A methionine on one of the target's loops lies at the heart of this site, with side chains from three helices of the starting binder gathered around it. The target is an EfeO-type cupredoxin-like domain-containing protein from Candidatus Magasanikbacteria, and the binder is a 68-residue minibinder. All structures and binding effects here are computed, not measured.

Target sequence: MPSVSDVFAKAPQTSSTAPKNVLNEQGKQIVTMTAKGFQYTLTSAATIKAGVPTTLIVDDQGIQGCGIFLASRGLIDSFVELKLGKNTIDLGTPKAGTYKITCSMGMVAPVTLHIQ

Starting binder sequence: SRFGEYFTEERLERYRDDPQEFSDILLKAVRESGLLEEFLRRAKEYEEREEKLEFAIEFARENFLDRS

In silico complex, binder last:
């Protein structure tokens, strides 16, 4: 192929972002879930990578009762109180394992995340 | 604040069949009684749904049951 492809790939002329950890910015894991009524619904993949900075976004669309308090042993070790709309929960850099996202009184079925 | 009329033995039996009403009332009771943090701290020790519900009912019985 002509050298045009090499120039195009070689010209990351913006050094502001070029050498930074591309995986962290491009590969940052976003887990999304909705909360409504008495149900949590995972809207992103149920299997995600271990050792990657990860954020859980819970979109509270009208969660009722005990589901307003959400936790996950090993990921979120204290209940988080959801507010209407998007709730951003930092999961840090989770270790491999199987985790359940649970409510405070058992009225919402747990959501299972496989981190590997 | 007093929540005894919501947590009689008769009502606790009915709440097993209407968990939506129970969860709303218990959460209000624990918030207004200053017991929310203790409730959540103890509740997180149970993994299974039935265990969590049974704990919540017993927590209500321990703290709010109207025996008179």
């Amino acid at each position: 192929m002509p050298s045009v492809s090499d120039v195009f790939a070689k010209a990351p002329q913006t050094s502001s972002t070029a050498p930074k950890n591309v995986l962290n910015e491009q590969g940052k894991q976003i887990v999304t879930m909705t909360a409504k009524g008495f149900q949590y619904t995972l809207t992103s993949a149920a299997t995600i990578k271990a050792g990657v900075p990860t954020t859980l976004i819970v979109d509270d669309q009208g969660i009722q009762g005990c589901g307003i308090f959400l936790a996950s042993r090993g990921l979120i070790d204290s209940f988080v109180e959801l507010k209407l709309g998007k709730n951003t929960i930092d999961l840090g850099t989770p270790k491999a394992g199987t985790y359940k996202i649970t409510c405070s009184m058992g009225m919402v079925a747990p959501v299972t995340l496989h981190i590997q | 604040s007093r929540f005894g009329e919501y947590f009689t033995e008769e009502r606790l039996e009915r709440y097993r069949d209407d968990p939506q009403e129970f969860s709303d009332i218990l959460l209000k009771a624990v918030r207004e009684s200053g017991l929310l943090e203790e409730f959540l701290r103890r509740a997180k020790e149970y993994e299974e749904r039935e265990e969590k519900l049974e704990f919540a009912i017993e927590f209500a019985r321990e703290n709010f049951l109207d025996r008179s």

Each mutant is made from the template, the best binder so far, which changes only when a mutant improves on it.

Is complex formation favoured or disfavoured by aspartate in place of the binder's Phe22?

Prediction: Strongly disfavoured. Phe22, on helix 2, only grazes target Met107, yet the mutant has no reliable bound arrangement. So slight a contact hardly explains the loss. Exchanging an aromatic ring for a charge may instead upset the binder's own packing.

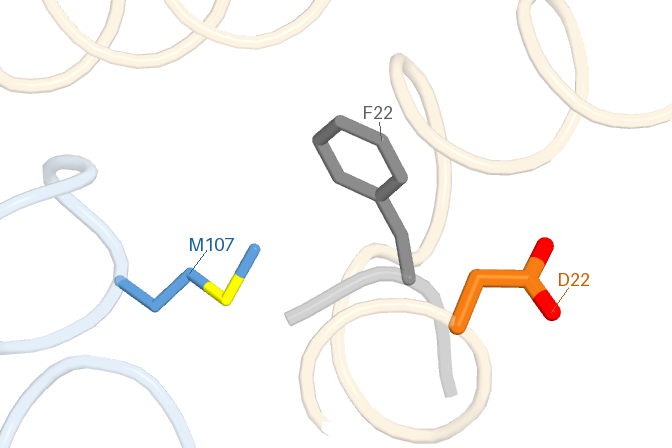
Aspartate in place of Phe22 near target Met107, overlaid on the template's pose, with the old side chain grey, the new one orange and the target blue. In every panel, a dashed line is a polar contact in that particular model; the discussion ignores those that don't recur across predictions.

In what direction, if any, would tyrosine in place of Leu53 move binding?

Prediction: No direction; it stays about level. Leu53, on helix 4, lightly brushes target Met105 and Met107. Tyrosine reaches target Val4 and Phe8, and its backbone hydrogen-bonds to that of target Met105. These contacts bring no clear gain, so leucine stays.

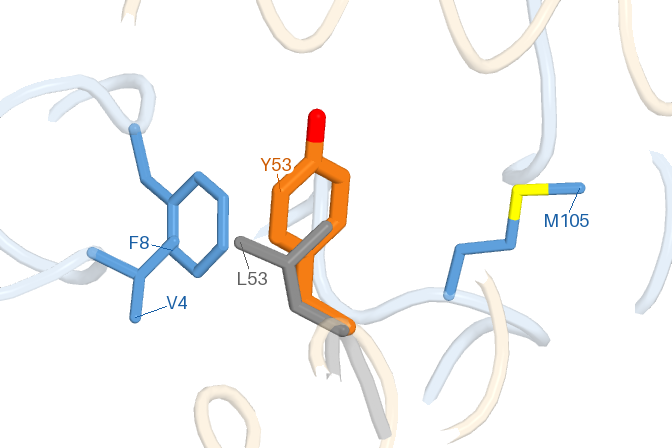
Tyrosine in place of Leu53 with target Val4, Phe8 and Met105, the template overlaid on the mutant's pose.

Does binding rise with lysine in place of Glu37, proline in place of Arg49 and leucine in place of Lys52?

Prediction: No, it falls sharply, and no dependable complex emerges. Glu37, on helix 3, has no lasting target contact. On helix 4, Arg49 hydrogen-bonds to the backbone of target Gly106 and Met107, while Lys52 rests against target Met105 and Gly106. Proline cannot donate arginine's hydrogen bonds, a plausible cost, though the three effects cannot be separated.

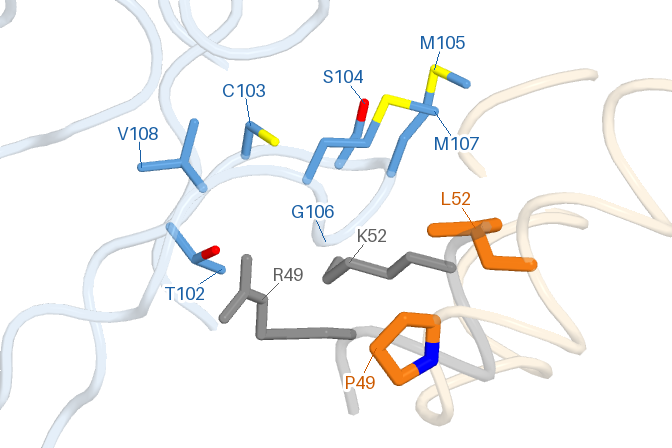
Leucine in place of Lys52 and proline in place of Arg49, beside target Thr102 through Val108.

Is complex formation favoured or disfavoured by threonine in place of Glu48 and lysine in place of Arg49?

Prediction: Heavily disfavoured. The mutant cannot be placed on the target with confidence. Glu48, in the loop before helix 4, forms a salt bridge with target Lys100 that threonine cannot make. Lysine keeps the charge of Arg49 but lacks its flat guanidinium group, which can donate several hydrogen bonds to the target backbone. Either loss could matter.

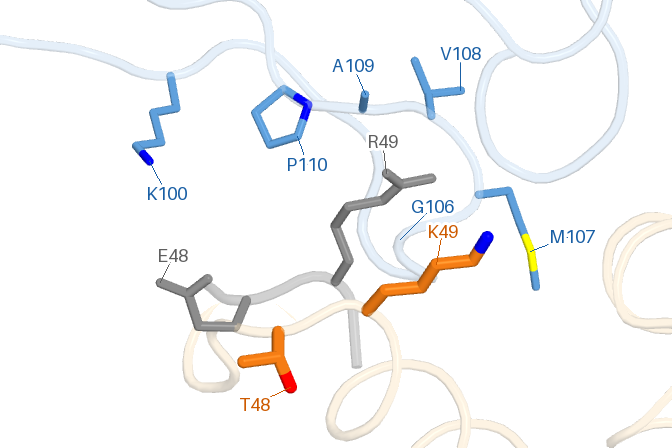
Lysine in place of Arg49 and threonine in place of Glu48, with target Lys100 and Gly106 through Pro110.

In what direction would binding move with histidine in place of Arg31, glutamate in place of Tyr46 and lysine in place of Ala56?

Prediction: Steeply downward, with no trustworthy bound structure. Arg31, on helix 2, pairs with target Glu81; the binder's loop residue Tyr46 skims target Arg73; and Ala56, on helix 4, sits against target Met105. Shorter, mostly neutral histidine would probably lose the salt bridge, and lysine may crowd the methionine, but no single cause is isolated.

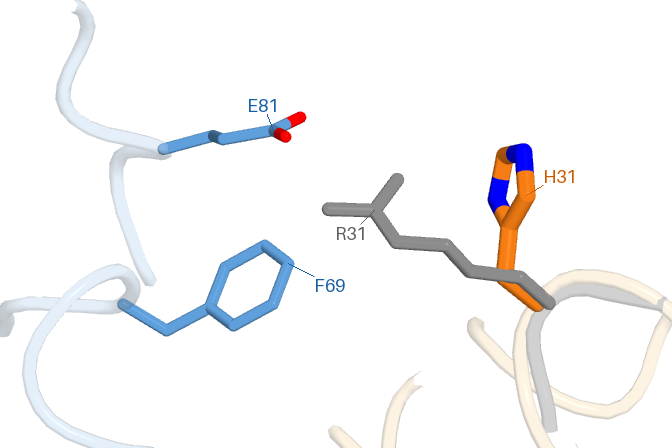
Histidine in place of Arg31 near target Phe69 and Glu81, overlaid on the template's pose.

Does tryptophan in place of Leu36 favour or disfavour the complex?

Prediction: It greatly disfavours it. Leu36, on helix 3, lies against target Phe69, whereas the mutant finds no convincing fit. Both side chains are hydrophobic, so the likely difficulty is the size and rigidity of the indole ring.

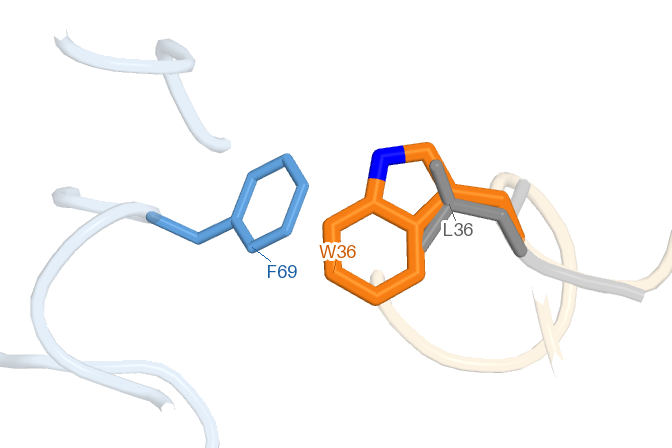
Tryptophan in place of Leu36 beside target Phe69, overlaid on the template's pose.

Which way, if any, does binding move with methionine in place of Arg31, tryptophan in place of Tyr46 and threonine in place of Ala56?

Prediction: Far downward, and the binder's position is again uncertain. Methionine has no charge to offer target Glu81, tryptophan adds bulk near target Arg73, and threonine puts a branched side chain, less suited to helices, against target Met105. The same three positions change together as before, so their individual roles remain unresolved.

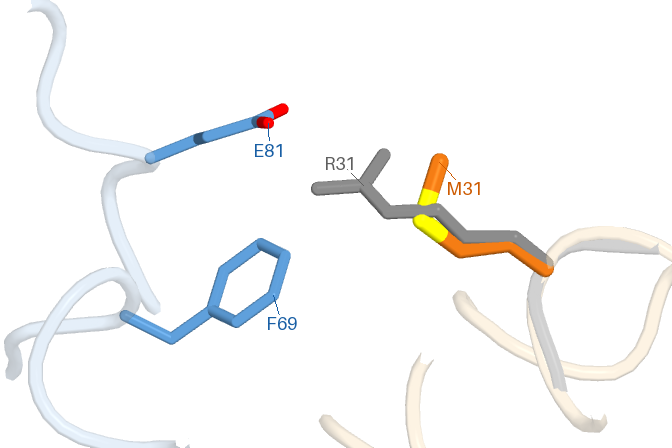
Methionine in place of Arg31 near target Phe69 and Glu81, overlaid on the template's pose.

Does binding rise with arginine in place of Lys52?

Prediction: Yes, it rises. Lysine on helix 4 simply leans on target Met105 and Gly106. Arginine lies along target Ser104 and Met105 and hydrogen-bonds to target Thr102 and the backbone of Cys103. Since the charge is unchanged, the gain probably comes from guanidinium's longer reach and extra donors, which suit a loop with available oxygen atoms. This mutant becomes the template.

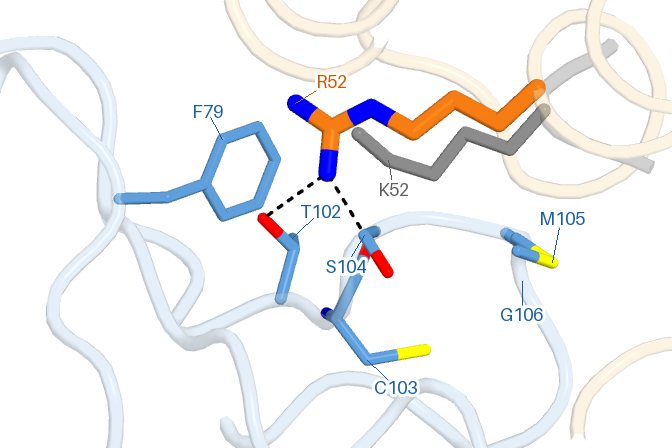
Arginine in place of Lys52, with target Phe79 and Thr102 through Gly106.

Is complex formation favoured or disfavoured by valine in place of Asp24 and isoleucine in place of Leu27?

Prediction: Favoured. On helix 2, Asp24 hydrogen-bonds to the backbone of target Gly65, while valine meets target Phe38 instead. Isoleucine keeps leucine's contacts with target Gly65, Phe69 and Met105 and also touches Cys66. Binder Phe22 and Ser23 settle against target Met105, although Ser23 and Arg49 lose contacts with target Met107. Nonpolar packing seems to suit this patch, but neither mutation can be credited alone. Both enter the template.

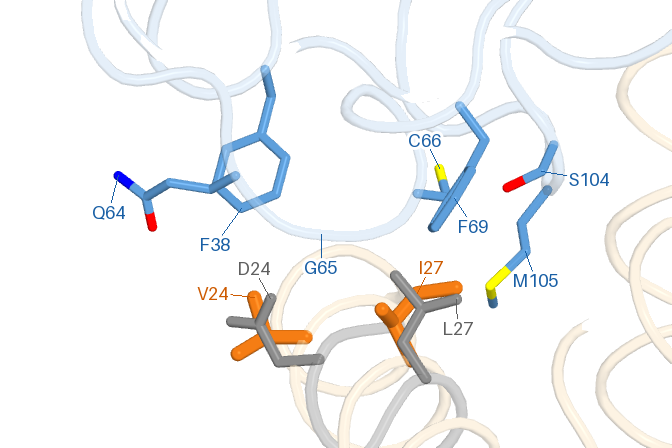
Isoleucine in place of Leu27 and valine in place of Asp24, with target residues including Phe38, Gly65, Cys66, Phe69 and Met105.

In what direction would valine in place of Phe39, tyrosine in place of Leu40 and glutamine in place of Glu47 move binding?

Prediction: Sharply downward. On helix 3, the smaller valine still reaches target Met105. Tyrosine keeps target Phe79 but exchanges Phe69 for Ala71, Ser78 and Ser104. In the binder's following loop, glutamine loses the salt bridge from Glu47 to target Arg73. The missing charge pair, the rearranged packing or both may be responsible.

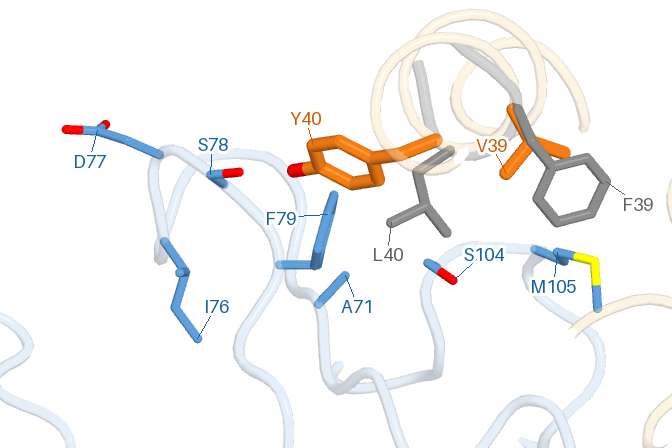
Tyrosine in place of Leu40 and valine in place of Phe39 near target Ala71, Ser78, Phe79, Ser104 and Met105, the template overlaid on the mutant's pose.

Does binding rise with tyrosine in place of Phe22, arginine in place of Glu47 and lysine in place of Arg52?

Prediction: No, it falls a long way. Tyrosine preserves the contact with target Met105, but Arg47 sets a positive charge beside target Arg73, where there was a salt bridge. Lys52 gives up the hydrogen bonds to target Thr102 and Cys103, reversing an earlier gain. That reversal and the charge repulsion probably both contribute.

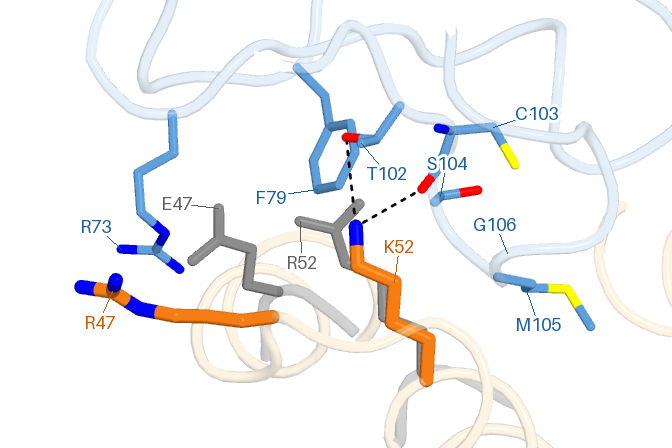
Lysine in place of Arg52 and arginine in place of Glu47, with target Arg73, Phe79 and Thr102 through Gly106.

Is the complex favoured or disfavoured by tyrosine in place of Gln20, methionine in place of Lys44 and leucine in place of Glu54?

Prediction: Favoured. Tyr20, on helix 2, keeps target Phe38 and adds Met107. Met44, on helix 3, loses lysine's hydrogen bond to the backbone of target Asp77 but extends its packing from target Phe79 to Ala71, Arg73 and Asp77, keeping its own backbone bond to Arg73. Position 54, on helix 4, has no persistent target contact either way. Broader packing may explain the shared gain, which comes despite binder Arg52 now lying near the like charge of target Arg73. All three mutations join the template.

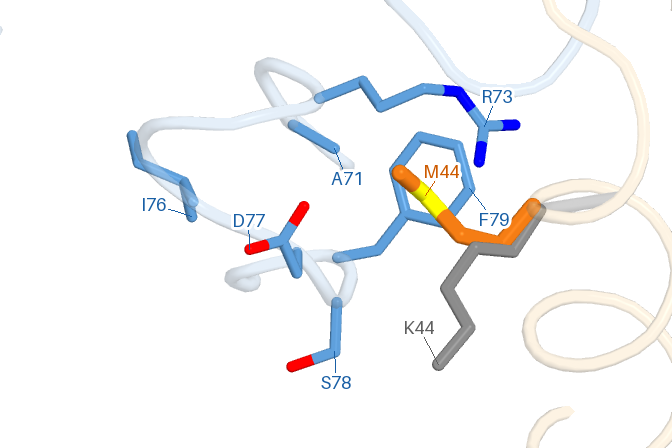
Methionine in place of Lys44, with target Ala71, Arg73 and Ile76 through Phe79.

In what direction, if any, would methionine in place of Ala56 move binding?

Prediction: Far downward. Alanine's methyl group fits against target Met105, and with the longer side chain no credible complex appears. There seems to be little spare room here, which also fits the losses in the mutants carrying lysine or threonine at this position.

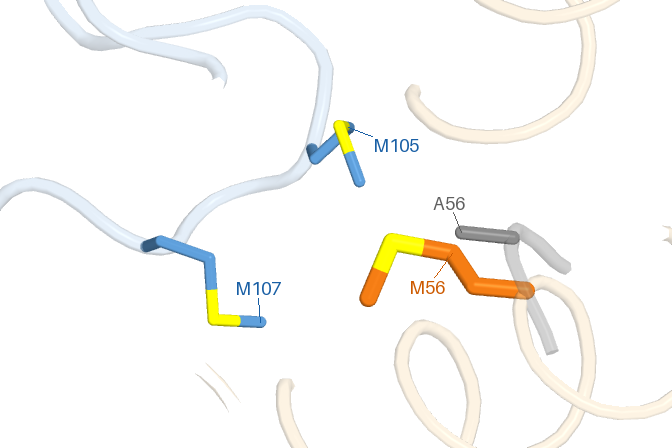
Methionine in place of Ala56, beside target Met105 and Met107.

Does binding rise with isoleucine in place of Leu40 and lysine in place of Arg49?

Prediction: No, it drops steeply. Isoleucine retains target Phe69 and Phe79 and adds Ser104. Lysine still touches target Gly106 but loses the hydrogen bond to it, along with packing against target Ala109 and Pro110. Binder Met44 also parts from target Arg73. Every mutant lacking Arg49 fares badly, suggesting that it matters, although it is never changed alone.

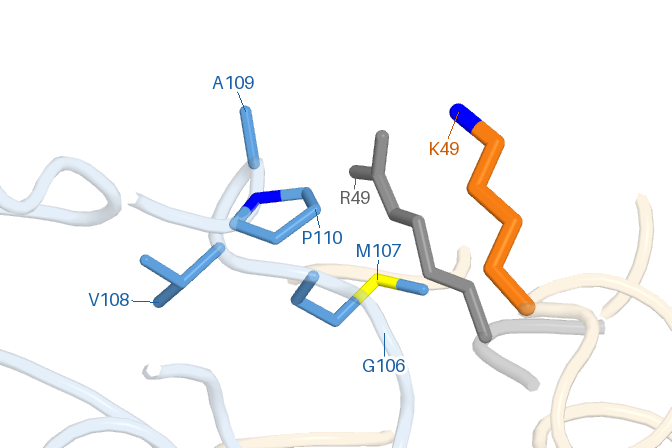
Lysine in place of Arg49, beside target Gly106 through Pro110.

Is complex formation favoured or disfavoured by alanine in place of Glu47?

Prediction: Strongly disfavoured. Alanine loses both the salt bridge and the packing with target Arg73, and binder Met44 loses its hold on target Ala71 and Arg73. This single mutation suggests that the glutamate also steadies neighbouring contacts, in keeping with the poor showing of the mutants with glutamine or arginine here.

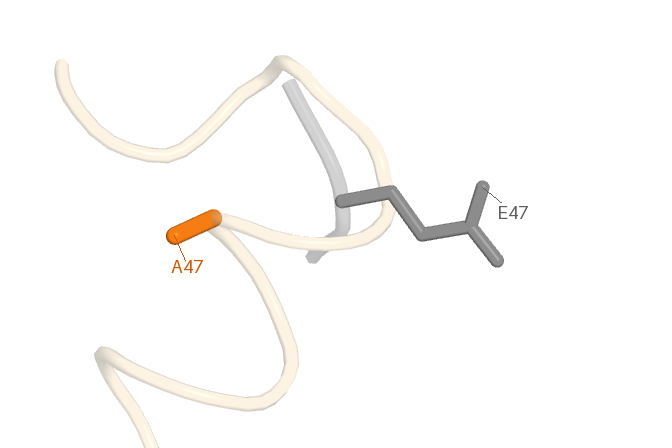
Alanine in place of Glu47, the template overlaid on the mutant's pose, with no target residue near enough to draw.

Which way, if any, would arginine in place of Ser23 move binding?

Prediction: Downward, by a wide margin. Ser23, on helix 2, nestles against target Cys66 and Met105, and the mutant has no well-defined placement. A long, charged side chain probably cannot fit where the helix runs so close to the target.

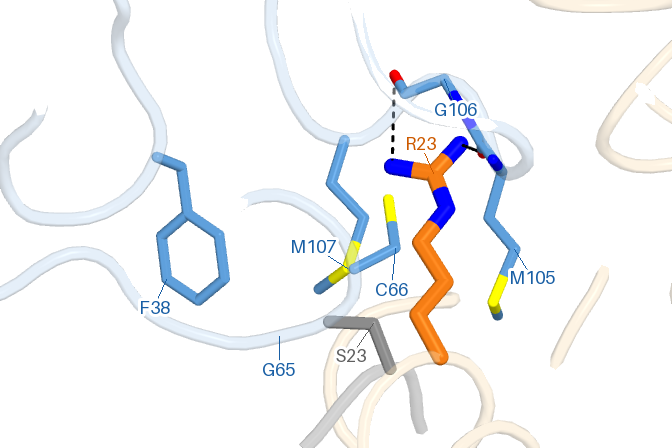
Arginine in place of Ser23, with target Phe38, Gly65, Cys66 and Met105 through Met107.

Which design comes out best?

It is the template carrying Tyr20, Val24, Ile27, Met44, Arg52 and Leu54. It is predicted to bind far better than the starting binder, with a confidently modelled interface.

Final binder sequence: SRFGEYFTEERLERYRDDPYEFSVILIKAVRESGLLEEFLRRAMEYEEREERLLFAIEFARENFLDRS

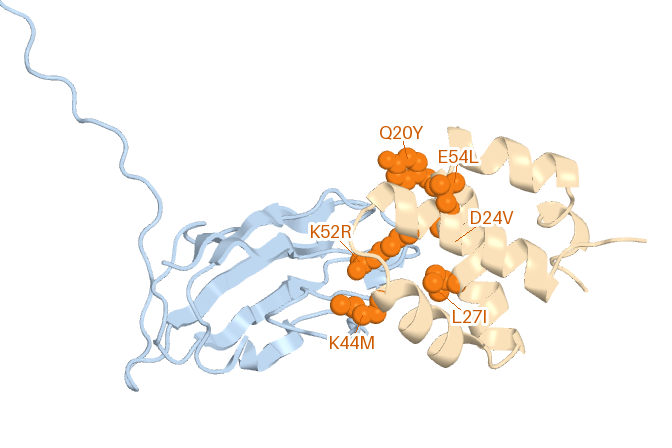
The final complex, with the target pale blue, the binder pale orange and the side chains that differ from the start as orange spheres.

What does this target want from a binder?

The predictions favour a close, mostly nonpolar enclosure for target Met105, built from binder Phe22, Leu26 and Phe39, with small side chains at 23 and 56. Around it, they favour binder Tyr20 and Val24 against target Phe38, binder Ile27, Leu36 and Leu40 against target Phe69, and binder Met44 against target Phe79. The choices at 20, 24, 27 and 44 are supported only in combination.

Among polar contacts, the predictions most clearly favour arginine at 52, hydrogen-bonding to target Thr102 and Cys103, and glutamate at 47, paired with target Arg73. Less direct evidence supports arginine at 49 for the backbone of target Gly106 and at 31 for target Glu81. They weigh against long side chains at 23 and 56, tryptophan at 36, aspartate at 22, removing the negative charge at 47, and treating lysine as a stand-in for arginine along the target's Met105 loop.